Scientist: The target is 2-amino-4-hydroxy-6-hydroxymethyldihydropteridine pyrophosphokinase from Parvularculaceae.

Target sequence: MILVGMGSNLPFCGMEPPSVLQFALDAIARTVDVSAVSRLYRAPSWPDPSLPPYANAVAMVTTQKSPQALLAALRRIENAFSRRRTDPNAPRTLDLDLLVYGEQIMQGDTKEALKLPHPGIAERDFVLAPICDIAPDWRHPLSGCRADDLLSGLQPVSALPMEEFHLTLGPRTARQPTLWRD

Starting minibinder: PSEEIKKSAENIFRYAKGIEVEEDEDGDVTISVTLDNGKEIEVVIGPDDSSEDVVDKALEKLKAQ

This is the structural model for those sequences.
Amino acid sequence: MILVGMGSNLPFCGMEPPSVLQFALDAIARTVDVSAVSRLYRAPSWPDPSLPPYANAVAMVTTQKSPQALLAALRRIENAFSRRRTDPNAPRTLDLDLLVYGEQIMQGDTKEALKLPHPGIAERDFVLAPICDIAPDWRHPLSGCRADDLLSGLQPVSALPMEEFHLTLGPRTARQPTLWRD
Amino acid sequence: PSEEIKKSAENIFRYAKGIEVEEDEDGDVTISVTLDNGKEIEVVIGPDDSSEDVVDKALEKLKAQ
């Protein structure tokens, strides 16, 4: 099971965040097979809630790429959605995160090192809520806790579904465009 | 092939205010999009290109405006 986090809180070239995430999903699908996608969620920006709110989603993917090669591919997509990139902590029009890569645990020694599962996944409702749409029974490899149990432990939940928007897989990935249920 | 390009473009720009896709006699496919902010772009996919090229060419046009 491989999970990719998606986030946007700024317009990109005349597109609002839900359009940015749909476009990014299609860009991801050109690189790897996307087997499921969550609902879109609106969440306050974190850690600075004065920034514009985020649209967030999670995609489940399949690939022969290594975790490092997949992260590199995701970074290339992020950069294509940015007019300016001067600071890793500056606001971006698109954020793509490698959240989960099977059972792998990677705790790299530097800030730039790949970390798996993504740090903070267990404490972020805007990550766990979309994970629960497509993989509620995913277990965190360090704690053994299920995604749905982790989400239940977070109160109050600030991330809310955006009922007016639905991410869709394009025709080349339309083998099983699934909001996974039961 | 022009149907695959159309479907790819319609998915990418699913929430755009408008999209029109036309093929000319030379095999060029023109994708006309009205963006969320009301601005319009045109993306041309040549006869030697495929639906896989729509993402990259659309990004080029978006960034060039």
């Amino acid at each position: 099971m491989i999970l990719v986090g998606m986030g946007s809180n700024l317009p990109f070239c005349g597109m609002e965040p839900p359009s940015v995430l749909q476009f990014a999903l299609d860009a991801i699908a050109r690189t790897v097979d996307v087997s499921a996608v969550s609902r879109l969620y609106r969440a306050p920006s974190w850690p600075d809630p004065s920034l514009p709110p985020y649209a967030n989603a999670v995609a489940m993917v399949t690939t022969q790429k290594s975790p490092q090669a997949l992260l590199a591919a995701l970074r290339r997509i992020e950069n294509a959605f940015s007019r300016r990139r001067t600071d890793p902590n500056a606001p971006r029009t698109l954020d793509l995160d490698l959240l989960v890569y099977g059972e792998q645990i990677m705790q790299g020694d530097t800030k730039e090192a790949l970390k798996l599962p993504h740090p903070g996944i267990a404490e972020r409702d805007f990550v766990l809520a979309p994970i629960c749409d497509i993989a509620p029974d995913w277990r965190h490899p360090l704690s053994g806790c299920r995604a749905d149990d982790l989400l239940s432990g977070l109160q109050p939940v600030s991330a809310l579904p955006m009922e007016e928007f639905h991410l869709t897989l394009g025709p080349r990935t339309a083998r099983q465009p699934t909001l996974w249920r039961d | 092939p022009s149907e695959e390009i159309k479907k790819s473009a319609e998915n990418i720009f699913r929430y755009a205010k408008g999209i029109e896709v036309e093929e000319d006699e030379d095999g060029d496919v023109t994708i006309s999009v009205t963006l969320d902010n009301g601005k319009e772009i045109e993306v041309v996919i040549g006869p030697d290109d495929s639906s896989e090229d729509v993402v990259d060419k659309a990004l080029e046009k978006l960034k060039a405006q």

Colleague: Every structure and outcome here is computed, and none is measured.

Scientist: What does Arg14Asp do? This binder loop arginine lies against target Thr168 and hydrogen-bonds to it.

Colleague: Predicted affinity falls sharply, so the starting design remains the incumbent. No reliable bound arrangement emerges. Aspartate probably lacks the reach, and its reversed charge may also hurt.

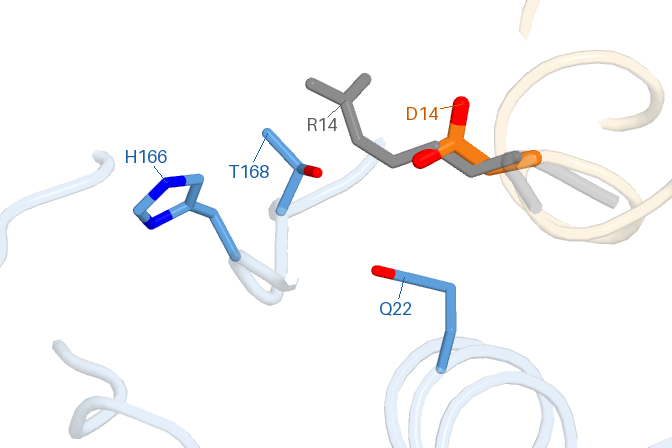
Arg14Asp laid onto the earlier pose, with the old side chain gray, the new one orange, and target Gln22, His166 and Thr168 blue. Here and below, any dashes link polar atoms that lie close in one sampled model; a bond that most other predictions lack is treated as absent in the text.

Scientist: And Asp36Ser? The binder's loop aspartate touches target Met15 and Glu16, hydrogen-bonding to Ser19 and the backbones of Gly14 and Glu16.

Colleague: It comes out far behind in the prediction. Serine only grazes target Gly14, and neighboring binder Asn37 loses its backbone hydrogen bond there. The carboxylate likely anchors this whole loop.

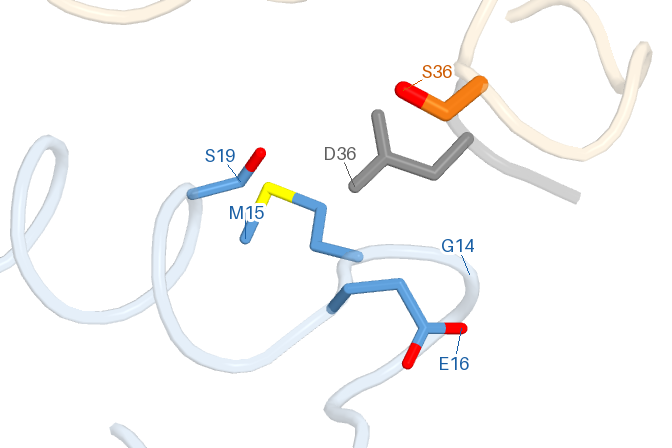
Asp36Ser beside target Gly14, Met15, Glu16 and Ser19.

Scientist: In the binder's second helix, Leu59 nestles among target Phe12, Phe23 and Phe81. How does Leu59Val fare?

Colleague: It is a large predicted loss, with the binder's placement left uncertain. Valine is shorter and branches nearer the backbone, so it probably fits that aromatic cluster poorly.

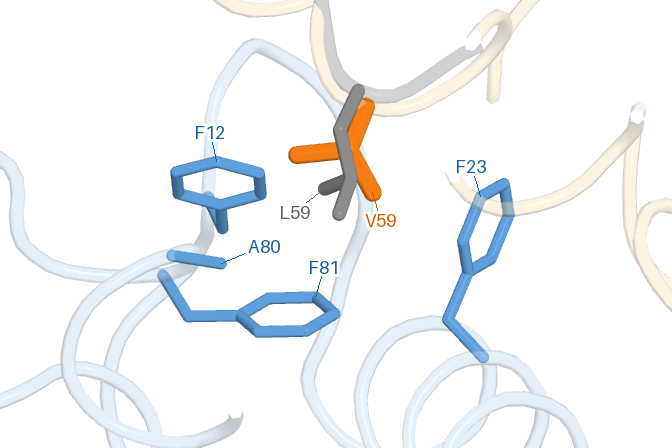
Leu59Val with target Phe12, Phe23, Ala80 and Phe81.

Scientist: What about Asn37Asp? This binder loop residue rests on target Gly14, and their backbones share a hydrogen bond.

Colleague: Predicted binding is essentially unchanged, and the incumbent stays. Both contacts persist, presumably because aspartate has nearly the same shape and the bond needs no side-chain amide.

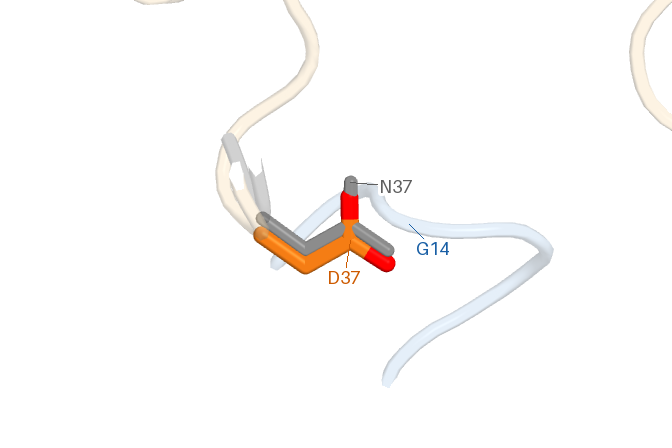
Asn37Asp next to target Gly14.

Scientist: Leu35, on the binder's second strand, also touches target Gly14. What happens with Leu35Tyr?

Colleague: The calculation strongly disfavors it and yields no trustworthy complex. Leucine's small contact hardly explains that, though its shape may help support the adjoining binder loop.

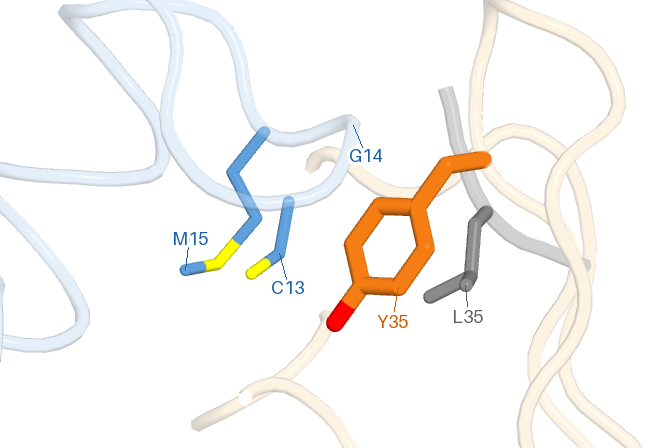
Leu35Tyr near target Cys13, Gly14 and Met15.

Scientist: Glu10, in the binder's first helix, makes no lasting target contact. What does Glu10Leu do?

Colleague: Predicted binding is greatly reduced, and the binder has no well-defined position. The contacts don't explain why. Trading a charge for a hydrophobic group might disturb the binder itself.

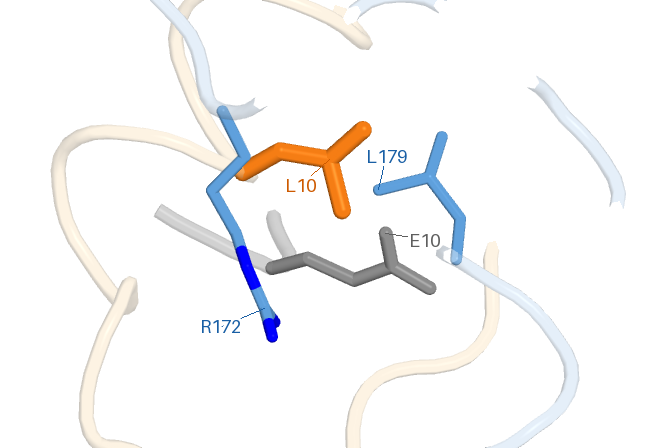
Glu10Leu with target Arg172 and Leu179.

Scientist: Back at binder Arg14, with its contact to target Thr168, how does Arg14Gln compare?

Colleague: It comes out behind the incumbent in the prediction, though less so than aspartate. Glutamine hydrogen-bonds to target Thr168 and Gln22, and now leans on Gln22. Hydrogen bonding alone seems insufficient, so arginine's length or positive charge probably matters.

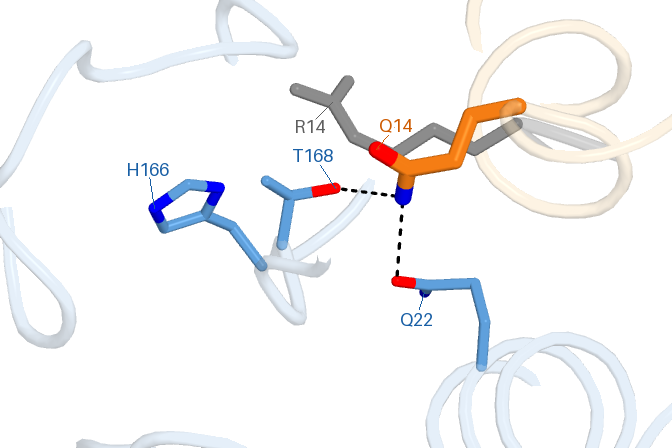
Arg14Gln beside target Gln22, His166 and Thr168.

Scientist: And Asn37Thr, where the binder's backbone pairs with target Gly14?

Colleague: Predicted affinity falls. Threonine still touches Gly14, but the hydrogen bond is gone. Branching close to the backbone may discourage a loop shape that asparagine and aspartate both allow.

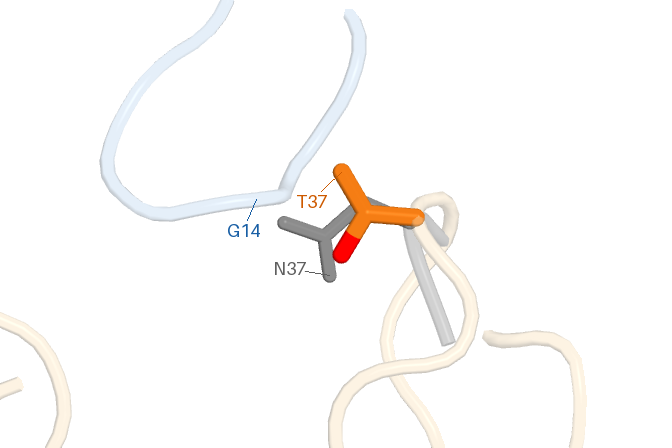
Asn37Thr next to target Gly14.

Scientist: Asn11, in the binder's first helix, touches target Gly170 and hydrogen-bonds to Asp26 and the Thr168 backbone. What about Asn11Thr?

Colleague: That brings a large predicted loss, without a dependable bound structure. Asparagine's amide bridges two stretches of the target, which threonine's shorter side chain probably cannot span.

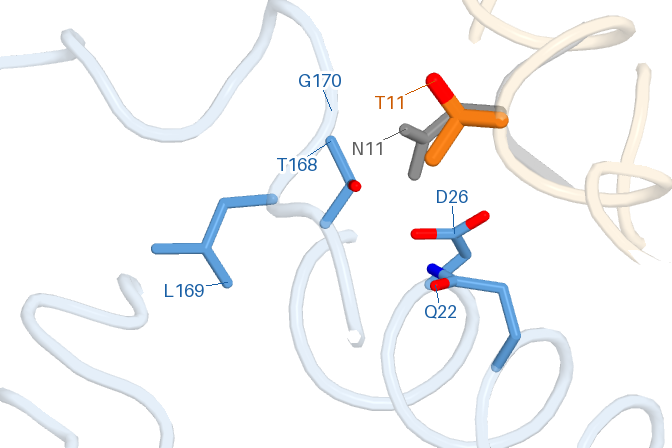
Asn11Thr with target Gln22, Asp26, Thr168, Leu169 and Gly170.

Scientist: What does Asp36His do where the binder meets target Gly14, Met15, Glu16 and Ser19?

Colleague: Predicted affinity falls steeply, and the new contacts are uncertain. Taken with serine, the bulkier histidine suggests that polarity is not enough and that this site prefers a compact carboxylate.

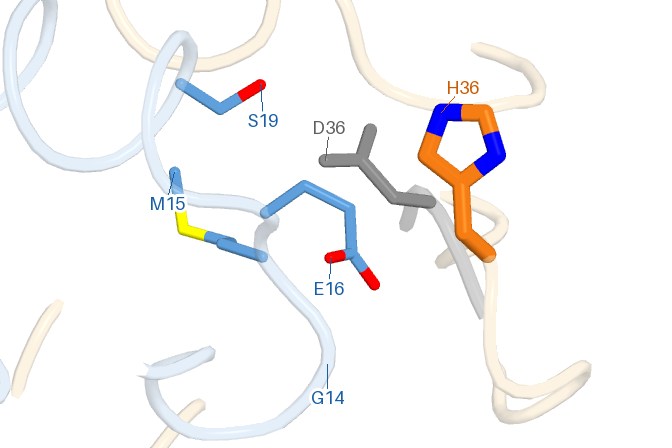
Asp36His beside target Gly14, Met15, Glu16 and Ser19.

Scientist: How about Leu35Met, at the binder strand's contact with target Gly14?

Colleague: This design lands far behind in the prediction, with no settled placement. Methionine is hydrophobic but flexible and unbranched. As with tyrosine, losing leucine's particular shape is a possible cause.

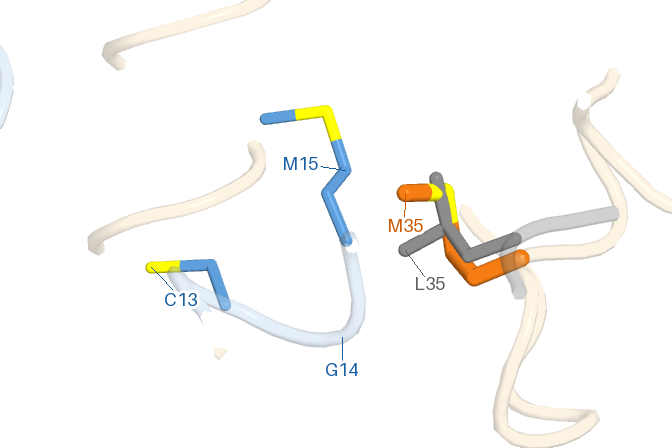
Leu35Met near target Cys13, Gly14 and Met15.

Scientist: Val55, in the binder's second helix, sits against target Phe23, Asp26, Ala27 and Arg30. What follows from Val55Glu?

Colleague: Predicted binding is much reduced, and no convincing complex appears. Although Arg30 offers an opposite charge, glutamate would probably crowd a snug, partly hydrophobic spot and repel Asp26.

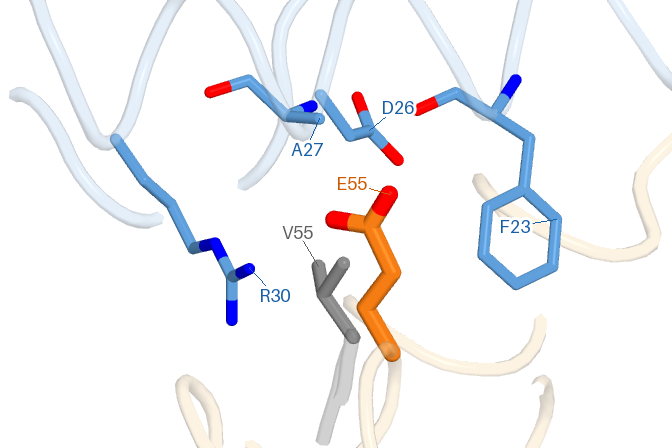
Val55Glu with target Phe23, Asp26, Ala27 and Arg30.

Scientist: And Leu59Ile, where the binder meets target Phe12, Phe23 and Phe81?

Colleague: It is heavily disfavored by the calculation, which cannot place the binder reliably. Isoleucine matches leucine in size and is similarly hydrophobic, so the position of the branch likely matters.

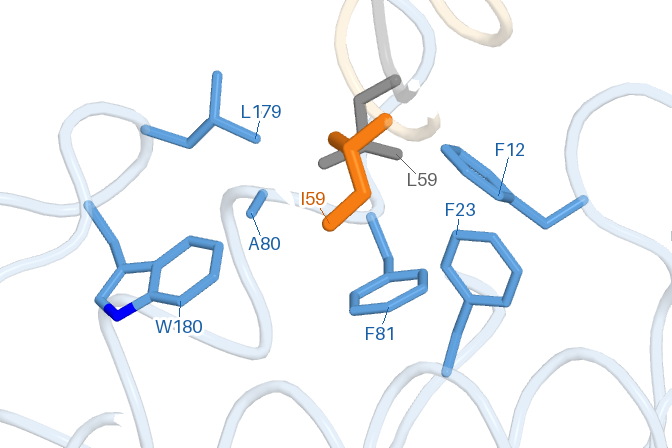
Leu59Ile with target Phe12, Phe23, Ala80, Phe81, Leu179 and Trp180.

Scientist: What does Leu59Tyr do against those same phenylalanines?

Colleague: It gives a large predicted loss, leaving the starting design as the incumbent. Tyrosine touches target Phe12, Phe23, Ala80 and Trp180, but gives up Phe81. It hydrogen-bonds to the Ala80 backbone, while binder Lys63 loses its own bond there. The new contacts apparently cannot replace leucine's fit.

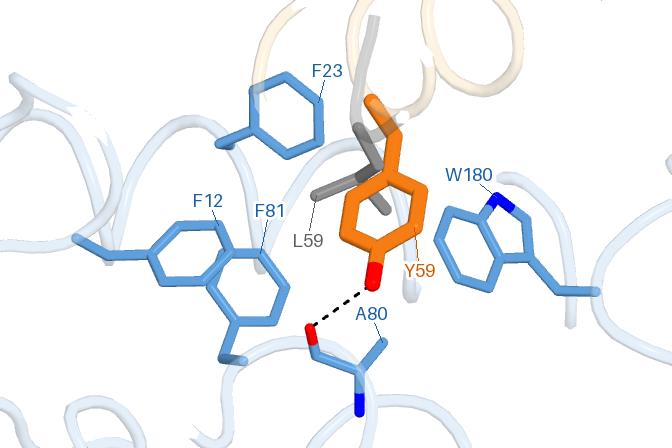
Leu59Tyr with target Phe12, Phe23, Ala80, Phe81 and Trp180.

Scientist: Glu4, in the binder's first helix, only brushes target Arg172. How does Glu4Asp fare?

Colleague: It comes out ahead in the prediction and becomes the incumbent. Aspartate keeps the charge on a shorter side chain and has no persistent target contact, so the contacts leave this gain unexplained.

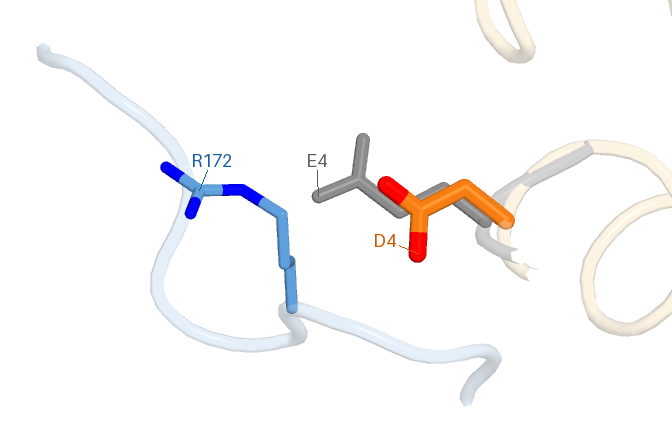
Glu4Asp with target Arg172.

Scientist: With Asp4 carried forward, what about Tyr15Phe? The binder's loop tyrosine lies against target Gln22 and Phe165 and hydrogen-bonds to the His166 backbone.

Colleague: Predicted affinity rises sharply, making this the new incumbent. Phenylalanine gives up the hydrogen bond but contacts target Pro18, Gln22, Phe165, His166 and Leu167. Without a hydroxyl to satisfy, the ring probably settles more fully into this largely hydrophobic pocket.

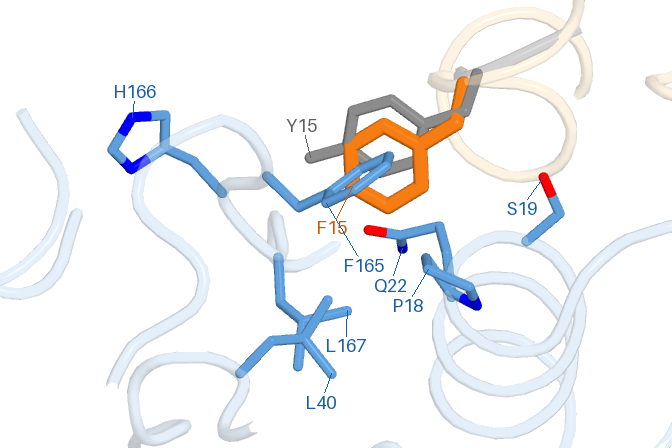
Tyr15Phe among target Pro18, Ser19, Gln22, Leu40, Phe165, His166 and Leu167.

Scientist: What happens when Leu62Tyr joins those two mutations? This leucine in the binder's second helix touches target Cys13, Met15 and Phe23.

Colleague: Predicted binding is severely reduced, so leucine stays. The bound arrangement is uncertain, but tyrosine may be too bulky and polar for that hydrophobic patch.

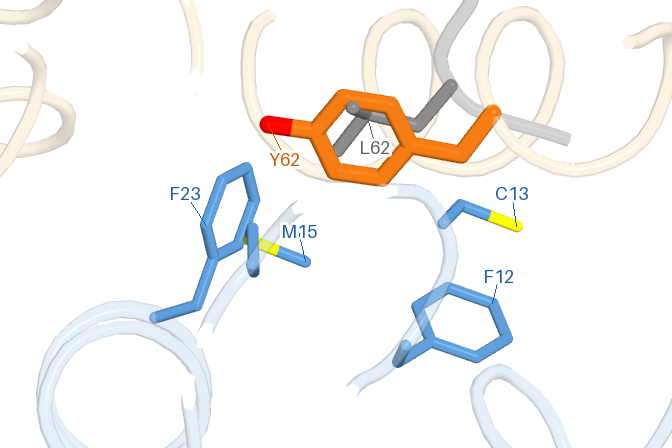
Leu62Tyr near target Phe12, Cys13, Met15 and Phe23.

Scientist: Which design is best overall?

Colleague: The one carrying Glu4Asp and Tyr15Phe, which comes out far ahead of the start in the prediction and has a confidently modelled interface.

Its sequence: PSEDIKKSAENIFRFAKGIEVEEDEDGDVTISVTLDNGKEIEVVIGPDDSSEDVVDKALEKLKAQ

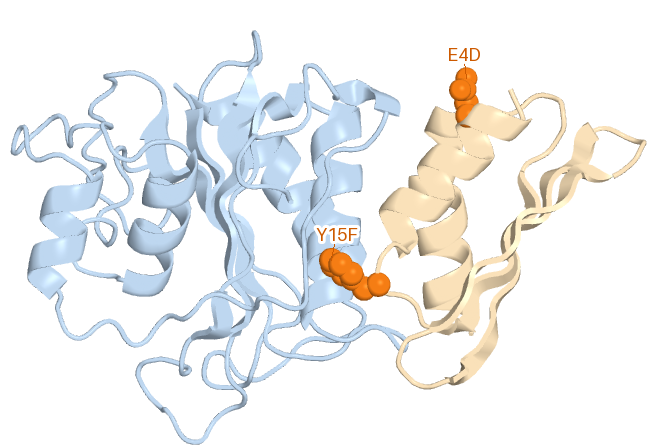
The final complex, with the target pale blue, the binder pale orange, and the Glu4Asp and Tyr15Phe side chains as orange spheres.

Scientist: So what does this target want from a binder?

Colleague: The predictions favor closely fitted hydrophobic side chains around target Phe23. Binder Val55, Leu59 and Leu62 supply them, alongside Ile12, Phe13 and Ala58, for which there are no variants to compare. At binder position 15, phenylalanine is favored over tyrosine for the pocket by target Pro18, Phe165 and Leu167, even at the cost of a hydrogen bond.

Around that core, they favor specific polar groups on the binder: an amide at 11 for target Asp26 and Thr168, arginine at 14 for target Thr168, and aspartate at 36 for target Glu16 and Ser19. Binder position 37 accepts asparagine or aspartate, both preserving the backbone bond to target Gly14. Binder Asp56 also forms a modelled salt bridge with target Arg30, though no mutation tests its worth.

The calculations argue against shrinking, rebranching or enlarging binder Leu59, placing negative charge at 14 or 55, and using tyrosine at 62. They also favor binder Asp4, Glu10 and Leu35, so a residue with little or no target contact should not be assumed free to change.